# Substitutions in a minibinder against a regulator of ribonuclease activity B domain

The target was a regulator of ribonuclease activity B domain-containing protein from Planctomycetota.

Target sequence, possibly a single domain: MQFPSDENGDVLRSMFESGMDLTAAYDIDFEHIFPDLQSAERMCERTAPLGHHPELRELNEPDYTRQGFYYEVRVCVRIVPTHADITRLEQELGHLAESCGGQADGWGVLQD

Starting minibinder: MKKAKYFFNAHEFGLYPPGYTAEFEYDPDDDSPNVIVVDATIKDKDGNEVERKIMSIPRHNFKQ

The two are predicted to dock like this:
Amino acid sequence: MQFPSDENGDVLRSMFESGMDLTAAYDIDFEHIFPDLQSAERMCERTAPLGHHPELRELNEPDYTRQGFYYEVRVCVRIVPTHADITRLEQELGHLAESCGGQADGWGVLQD
Amino acid sequence: MKKAKYFFNAHEFGLYPPGYTAEFEYDPDDDSPNVIVVDATIKDKDGNEVERKIMSIPRHNFKQ
């Protein structure tokens, strides 16, 4: 299986080499960070009508709070993790987060 | 205890390059409502341990 030579391609290659079936669907976590509760709540309000499952949490780690980020909104989406769909959702949700005053903080997926 | 691996492309202030993973064990019967707190081993893309840290993993990721 070929993977694009970018950050998302590298992660997908690691998933494939670890034995994940990349033709199956997985719960993908898209992470977004915010400076205040109101910005994070607006992200949740705009995300839920799209059919996604947003989860808002307070950030207490110094690496985040030192840089002015105090809230996280995780958007979980069940998809087949193709490079195109991961990258498209990352960009769409990241743009939404920026419109609310936050920013994207990456994505992840569990293999157990 | 069950073993798990978390794959990520995290922009957590550039802490880890893409292709790094977090490996941990968890109790599949743990009914914590929001997160499961785990002692994770962070590995680079070649499988070498670079760090151990306490992480909070979202509860919904364990609903296989």

All structures and outcomes here were computed predictions, not laboratory measurements.

## Variant 1: Tyr6Ile/Ala10Pro

Tyr6, on the binder's first strand, hydrogen-bonded to the target's Asp29 and lay against Gly108, Val109 and Leu110. The binder's loop residue Ala10 grazed target residues Asp105 to Trp107.

Predicted affinity fell, so the starting sequence remained the working design, the base for further substitutions. Ile6 reached only the target's Leu110, and Pro10 rested on Gly106. The binder's Lys5 and His60 also lost hydrogen bonds. Removing tyrosine's ring and hydroxyl may have hurt, although proline could share the blame.

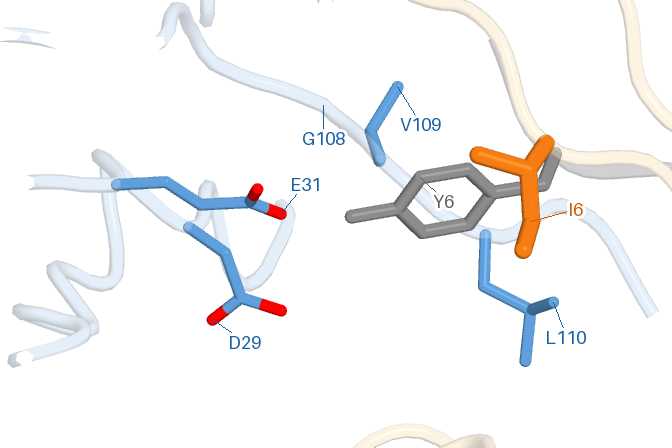
Tyr6Ile, with the old side chain in gray, the new one in orange and target residues Asp29, Glu31 and Gly108 to Leu110 in blue. Only one of the repeated predictions is pictured each time, with dashes for its possible hydrogen bonds; the text follows the consensus of the predictions, so the two can differ.

## Variant 2: His11Tyr/Pro18Asn

Both substitutions lay in binder loops. His11 sat against the target's Asp105, sharing a backbone hydrogen bond with it, while Pro18 touched Glu7.

This variant scored below the working design. Tyr11 kept the backbone bond and added a hydrogen bond to the target's Glu90 and packing on Ala104 and Gly106. Asn18 still touched Glu7. These contacts did not explain the decline, though losing proline may have loosened the loop.

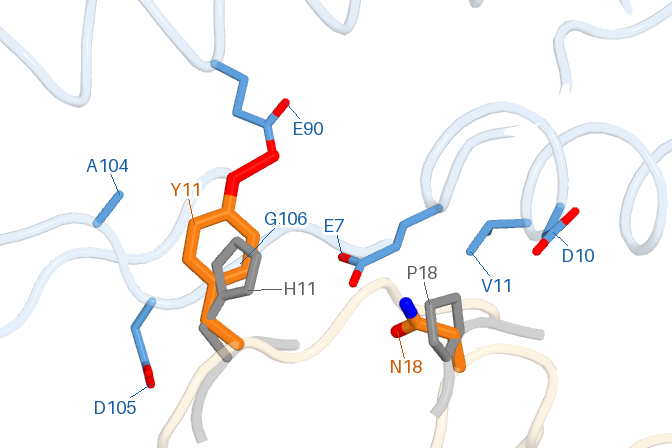
His11Tyr/Pro18Asn with target residues including Glu7, Glu90 and Ala104 to Gly106.

## Variant 3: Tyr6Phe/Phe7Trp

This pair removed the Tyr6 hydroxyl that bonded to the target's Asp29 and enlarged its strand neighbor. Phe7 nestled among the target's Ser14, Met15, Ser18, Met20 and Gln111, with its backbone bonded to Val109.

The modelled interaction got weaker. Phe6 preserved the packing but not the Asp29 bond. Trp7 occupied the same pocket and hydrogen-bonded to the target's Gln111, while the binder's Lys5 lost its bond to Ser18. Either the missing hydroxyl or the bulkier ring could have been responsible.

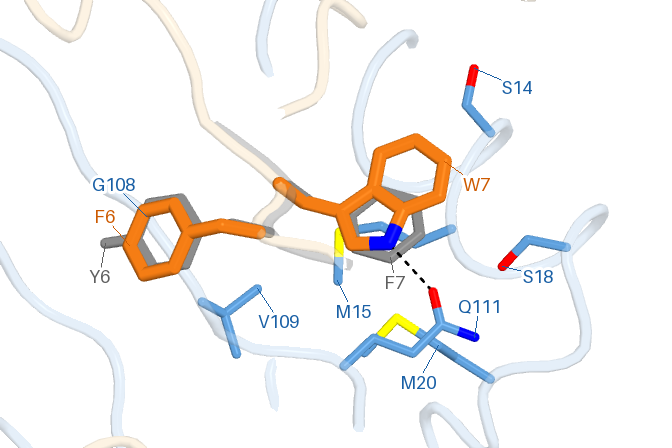
Tyr6Phe/Phe7Trp with target residues Ser14, Met15, Ser18, Met20, Gly108, Val109 and Gln111.

## Variant 4: Phe7Thr

Here a small, polar threonine replaced the binder ring that lay against the target's Met15 and Met20.

Predicted affinity dropped sharply, and no reliable binding arrangement emerged. Threonine was probably too short and polar for this partly hydrophobic pocket.

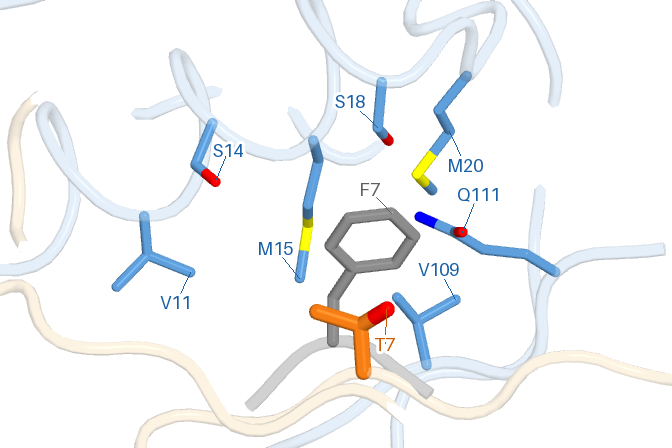
Phe7Thr with target residues including Val11, Met15, Met20 and Val109.

## Variant 5: Phe7Ile

Isoleucine offered a hydrophobic but branched replacement for the same ring beside the target's Met15 and Met20.

The variant was far inferior by the score, and its placement on the target was uncertain. Hydrophobicity alone seemed insufficient, suggesting that the pocket needed phenylalanine's reach and flat shape.

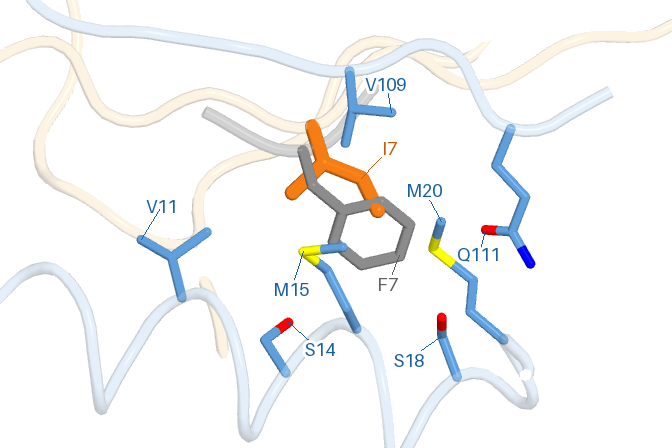
Phe7Ile with target residues including Ser14, Met15, Ser18 and Met20.

## Variant 6: Ala10Lys/Glu12Ala

In the binder's loop, Ala10 only brushed the target around Asp105, and Glu12 lay near the like-charged target residue Glu61.

Predicted affinity was essentially unchanged, and neither substitution was kept. Lys10 formed salt bridges with the target's Glu31 and Asp105 and a hydrogen bond with Tyr64, while Ala12 bonded to Asp105 through its backbone. The cost of stripping water from charged groups may have offset these gains.

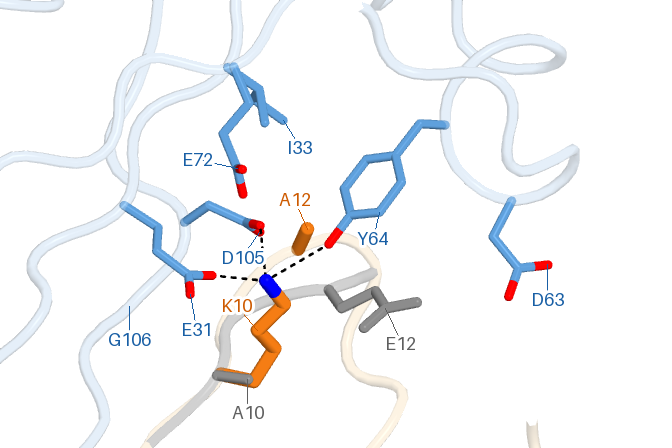
Ala10Lys/Glu12Ala with target residues including Glu31, Tyr64 and Asp105.

## Variant 7: Lys5Arg

Lys5, on the binder's first strand, hydrogen-bonded to the target's Ser18 and paired backbone to backbone with Gln111.

Arginine scored level with the working design and was not adopted. It retained the backbone pairing but lost the Ser18 bond, which therefore appeared dispensable.

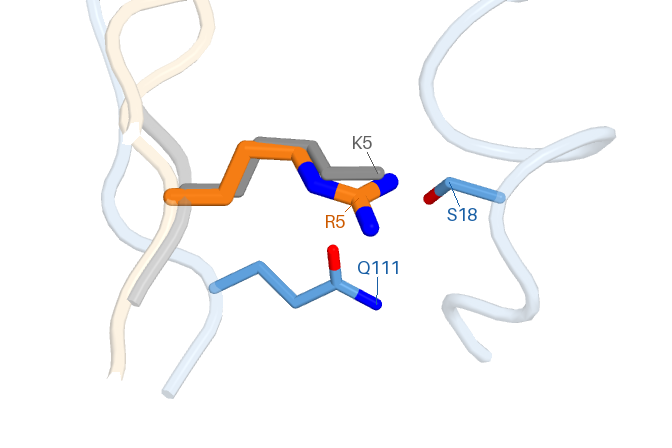
Lys5Arg with target residues Ser18 and Gln111.

## Variant 8: Phe7Thr/Leu15Gly

Threonine again replaced Phe7 in the target's methionine-lined pocket, now alongside glycine at the binder's Leu15, which had only skimmed the target's Asp63.

The variant scored far below the working design and could not be placed with confidence. Phe7Thr had done the same alone, so little could be learned about Leu15Gly.

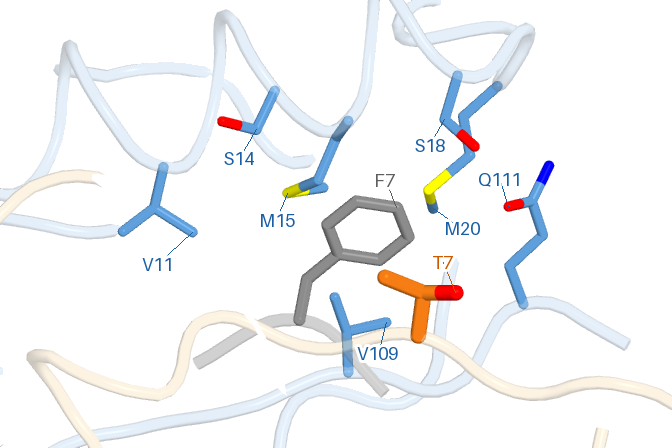
Phe7Thr, with the variant laid onto the earlier design's pose, near target residues including Met15 and Met20.

## Variant 9: Phe62Met

Phe62, in a loop near the binder's C terminus, leaned on the target's Leu110.

Predicted affinity rose, and this variant became the working design. Met62 kept the Leu110 contact, while the binder's Asn34 gained packing on the target's Arg57 and a hydrogen bond to Arg74. A flexible hydrophobic side chain may have let the binder settle more closely elsewhere.

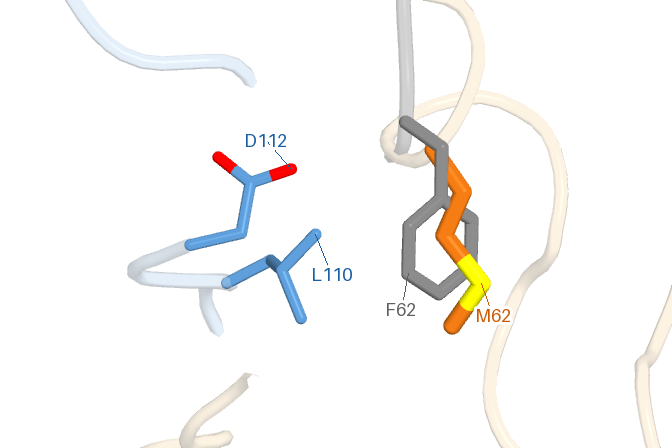
Phe62Met with target residues Leu110 and Asp112.

## Variant 10: Glu12Asn

In the new working design, the binder's loop residue Glu12 made only glancing contact with the target's Gln103, Ala104 and Asp105.

The modelled interaction got stronger, and Asn12 was carried forward. It lay against the target's Tyr64 and Asp105, bonding to the latter through the backbone. The binder's Lys45 gained a salt bridge to Asp10, though Phe13 lost contact with Ile33. A short, neutral, polar residue plausibly suited this acidic patch. Charge removal might not be the whole explanation, since Ala12 had brought no gain when paired with Lys10.

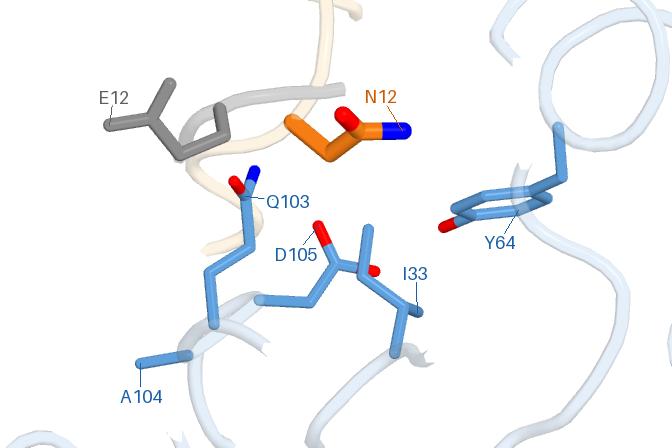
Glu12Asn with target residues Ile33, Tyr64 and Gln103 to Asp105.

## Variant 11: Lys5Arg

This substitution recurred in the updated binder, where Lys5 still bonded to the target's Ser18 and the Gln111 backbone.

Predicted affinity held steady, and lysine stayed. Arg5 kept the backbone pairing and exchanged the Ser18 bond for another to Gln111, apparently an even trade.

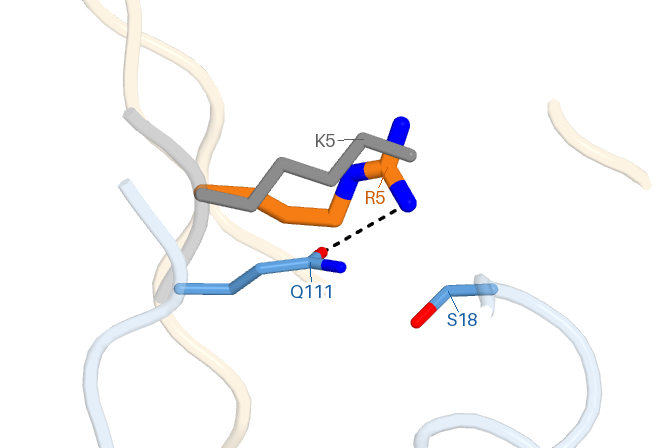
Lys5Arg in the updated binder, with target residues Ser18 and Gln111.

## Variant 12: Lys5His

Histidine, shorter and mostly uncharged, next replaced the binder lysine that reached the target's Ser18 and paired with Gln111.

Predicted affinity decreased. His5 kept only the backbone pairing. Arginine had lost the Ser18 bond without penalty, so the likelier cause was the loss of length or of positive charge against this acidic target.

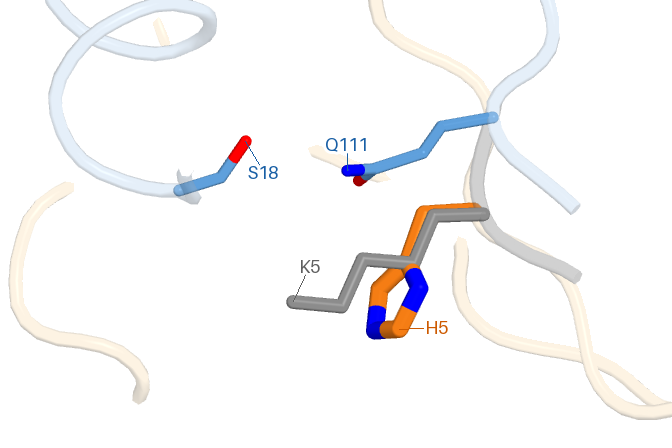
Lys5His with target residues Ser18 and Gln111.

## Variant 13: His11Met/His60Gln

Two histidines in binder loops were replaced. By now His11 hydrogen-bonded to the target's Glu7 and Glu90 and touched Asp105 and Gly106. His60 bonded to the target's Asp29 and lay against Arg74 and Cys76.

The pair was superior by the score, and both substitutions entered the working design. Met11 packed against the target's Glu31, Gly106 and Trp107, while Gln60 kept only Cys76. The binder's Asn12 gained hydrogen bonds to Asp63 and Tyr64, although the Lys45 salt bridge disappeared. Nonpolar packing and a better-seated loop may have outweighed the lost bonds, but neither substitution was tested alone.

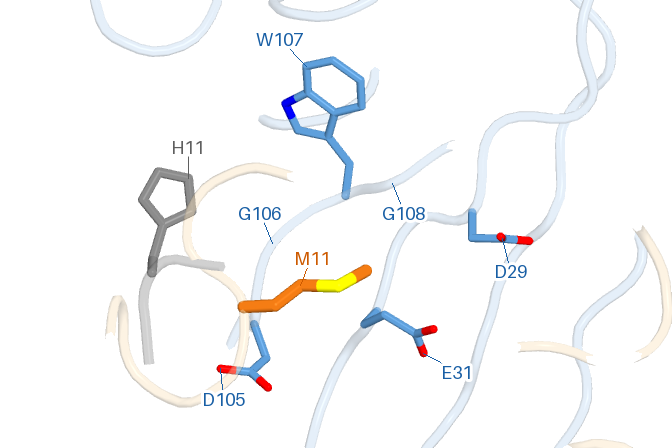
His11Met, with the old binder laid onto the new pose, near target residues including Glu31, Gly106 and Trp107.

## Variant 14: Met11Leu/Asn61Leu

The binder's Met11 rested on the target's Glu31, Gly106 and Trp107. In another binder loop, Asn61 hydrogen-bonded to the target's Asp29 and touched Leu110.

Predicted affinity fell. Leu11 no longer reached Trp107, and Leu61 lay against Asp27, Asp29 and Leu110 without a hydrogen bond. The binder's Tyr6 also lost its bond to Asp29, and Asn9 its bond to Glu7. Covering acidic groups with leucine was a plausible cost, as was the shorter reach at position 11.

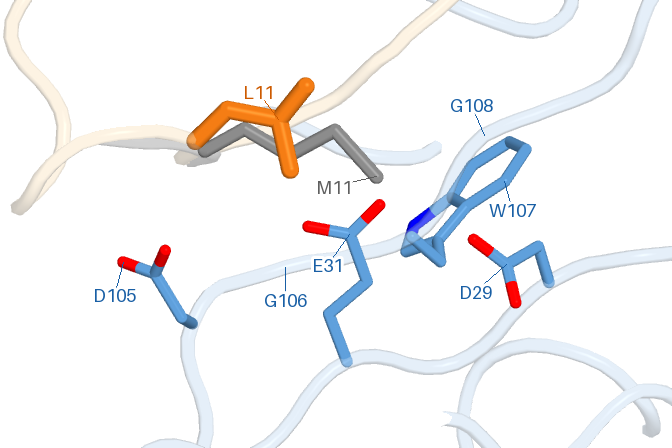
Met11Leu with target residues including Glu31, Gly106 and Trp107.

## Variant 15: Phe7Met/Lys63Arg

The binder's Phe7 still filled the pocket by the target's Met15 and Met20, whereas Lys63, near the binder's end, scarcely reached the target's Glu55.

The modelled interaction became much weaker. Met7 retained the target's Ser14, Met15, Ser18 and the Val109 backbone bond but lost packing on Met20 and Gln111. Arg63 found no lasting partner, and the binder's Asn9 lost its bond to Glu7. Given the earlier single substitutions at position 7, losing the ring was the likelier cause.

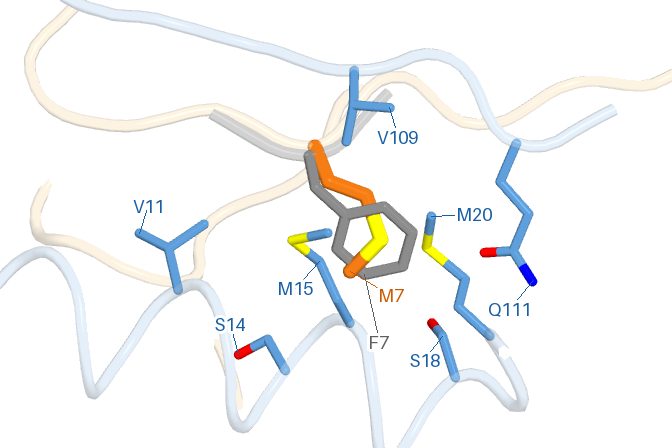
Phe7Met with target residues including Met15, Met20, Val109 and Gln111.

## Variant 16: Asn9Leu

Asn9, on the binder's first strand, hydrogen-bonded to the target's Glu7 and Asn8, touched Val11 and Trp107, and paired with the Trp107 backbone.

Predicted affinity decreased steeply, leaving no dependable model of the complex. Leucine is similar in size, but its side chain cannot form hydrogen bonds, which suggested that the amide was an anchor.

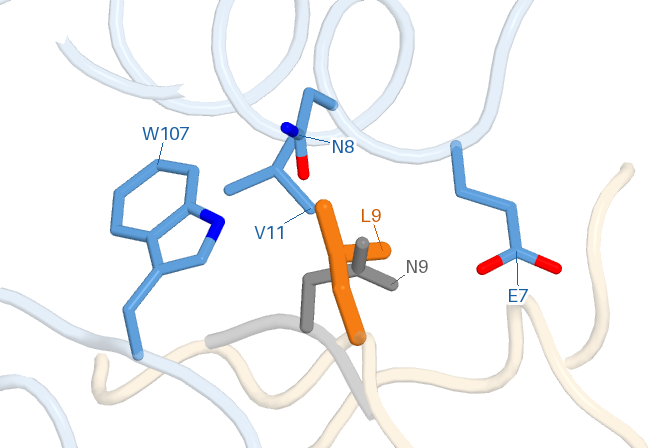
Asn9Leu with target residues Glu7, Asn8, Val11 and Trp107.

## Variant 17: Val35Ile

Val35, on the binder's third strand, sat against the target's Arg57.

The variant scored below the working design and was dropped. Ile35 made no persistent target contact, and the neighboring Asn34 lost its hold on the target's Arg57 and Arg74. The extra carbon may have nudged this edge of the binder away.

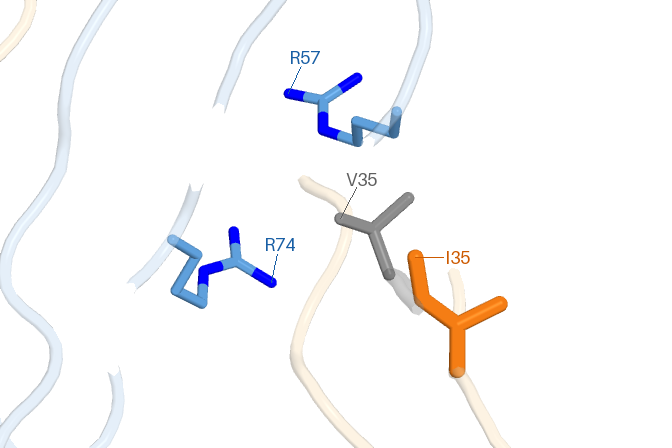
Val35Ile with target residues Arg57 and Arg74.

## The final design

Variant 13 was the best overall, carrying His11Met/Glu12Asn/His60Gln/Phe62Met. It scored far above the starting design, and its interface was predicted with confidence.

Final sequence: MKKAKYFFNAMNFGLYPPGYTAEFEYDPDDDSPNVIVVDATIKDKDGNEVERKIMSIPRQNMKQ

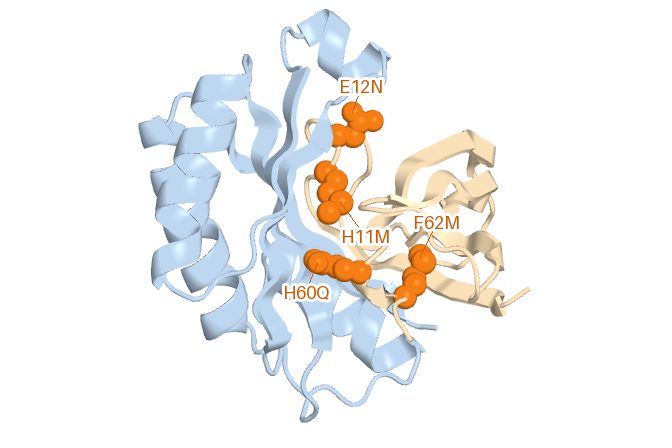
The final complex, with the target in pale blue, the binder in pale orange and the side chains that differ from the start as orange spheres.

## What this target wants from a binder

The predictions favored a first binder strand paired with the target's Trp107, Val109 and Gln111. Its clearest anchors were Phe7, with its ring against Met15 and Met20, and Asn9, with its amide bonded to Glu7 and Asn8. Position 5 did best with a long, positive side chain. The binder's Tyr6 and Asn61 appeared useful as hydrogen-bond partners for the target's Asp29, though neither was changed alone.

The predicted gains came from binder loops: neutral, polar Asn12 beside the target's Tyr64 and Asp105, flexible Met62 on Leu110, and, as a pair, Met11 against Trp107 with Gln60 against Cys76.

The predictions disfavored nonaromatic residues at binder position 7, leucine at 9, histidine at 5 and extra bulk at 35. Added salt bridges or hydrogen bonds did not by themselves guarantee higher predicted affinity.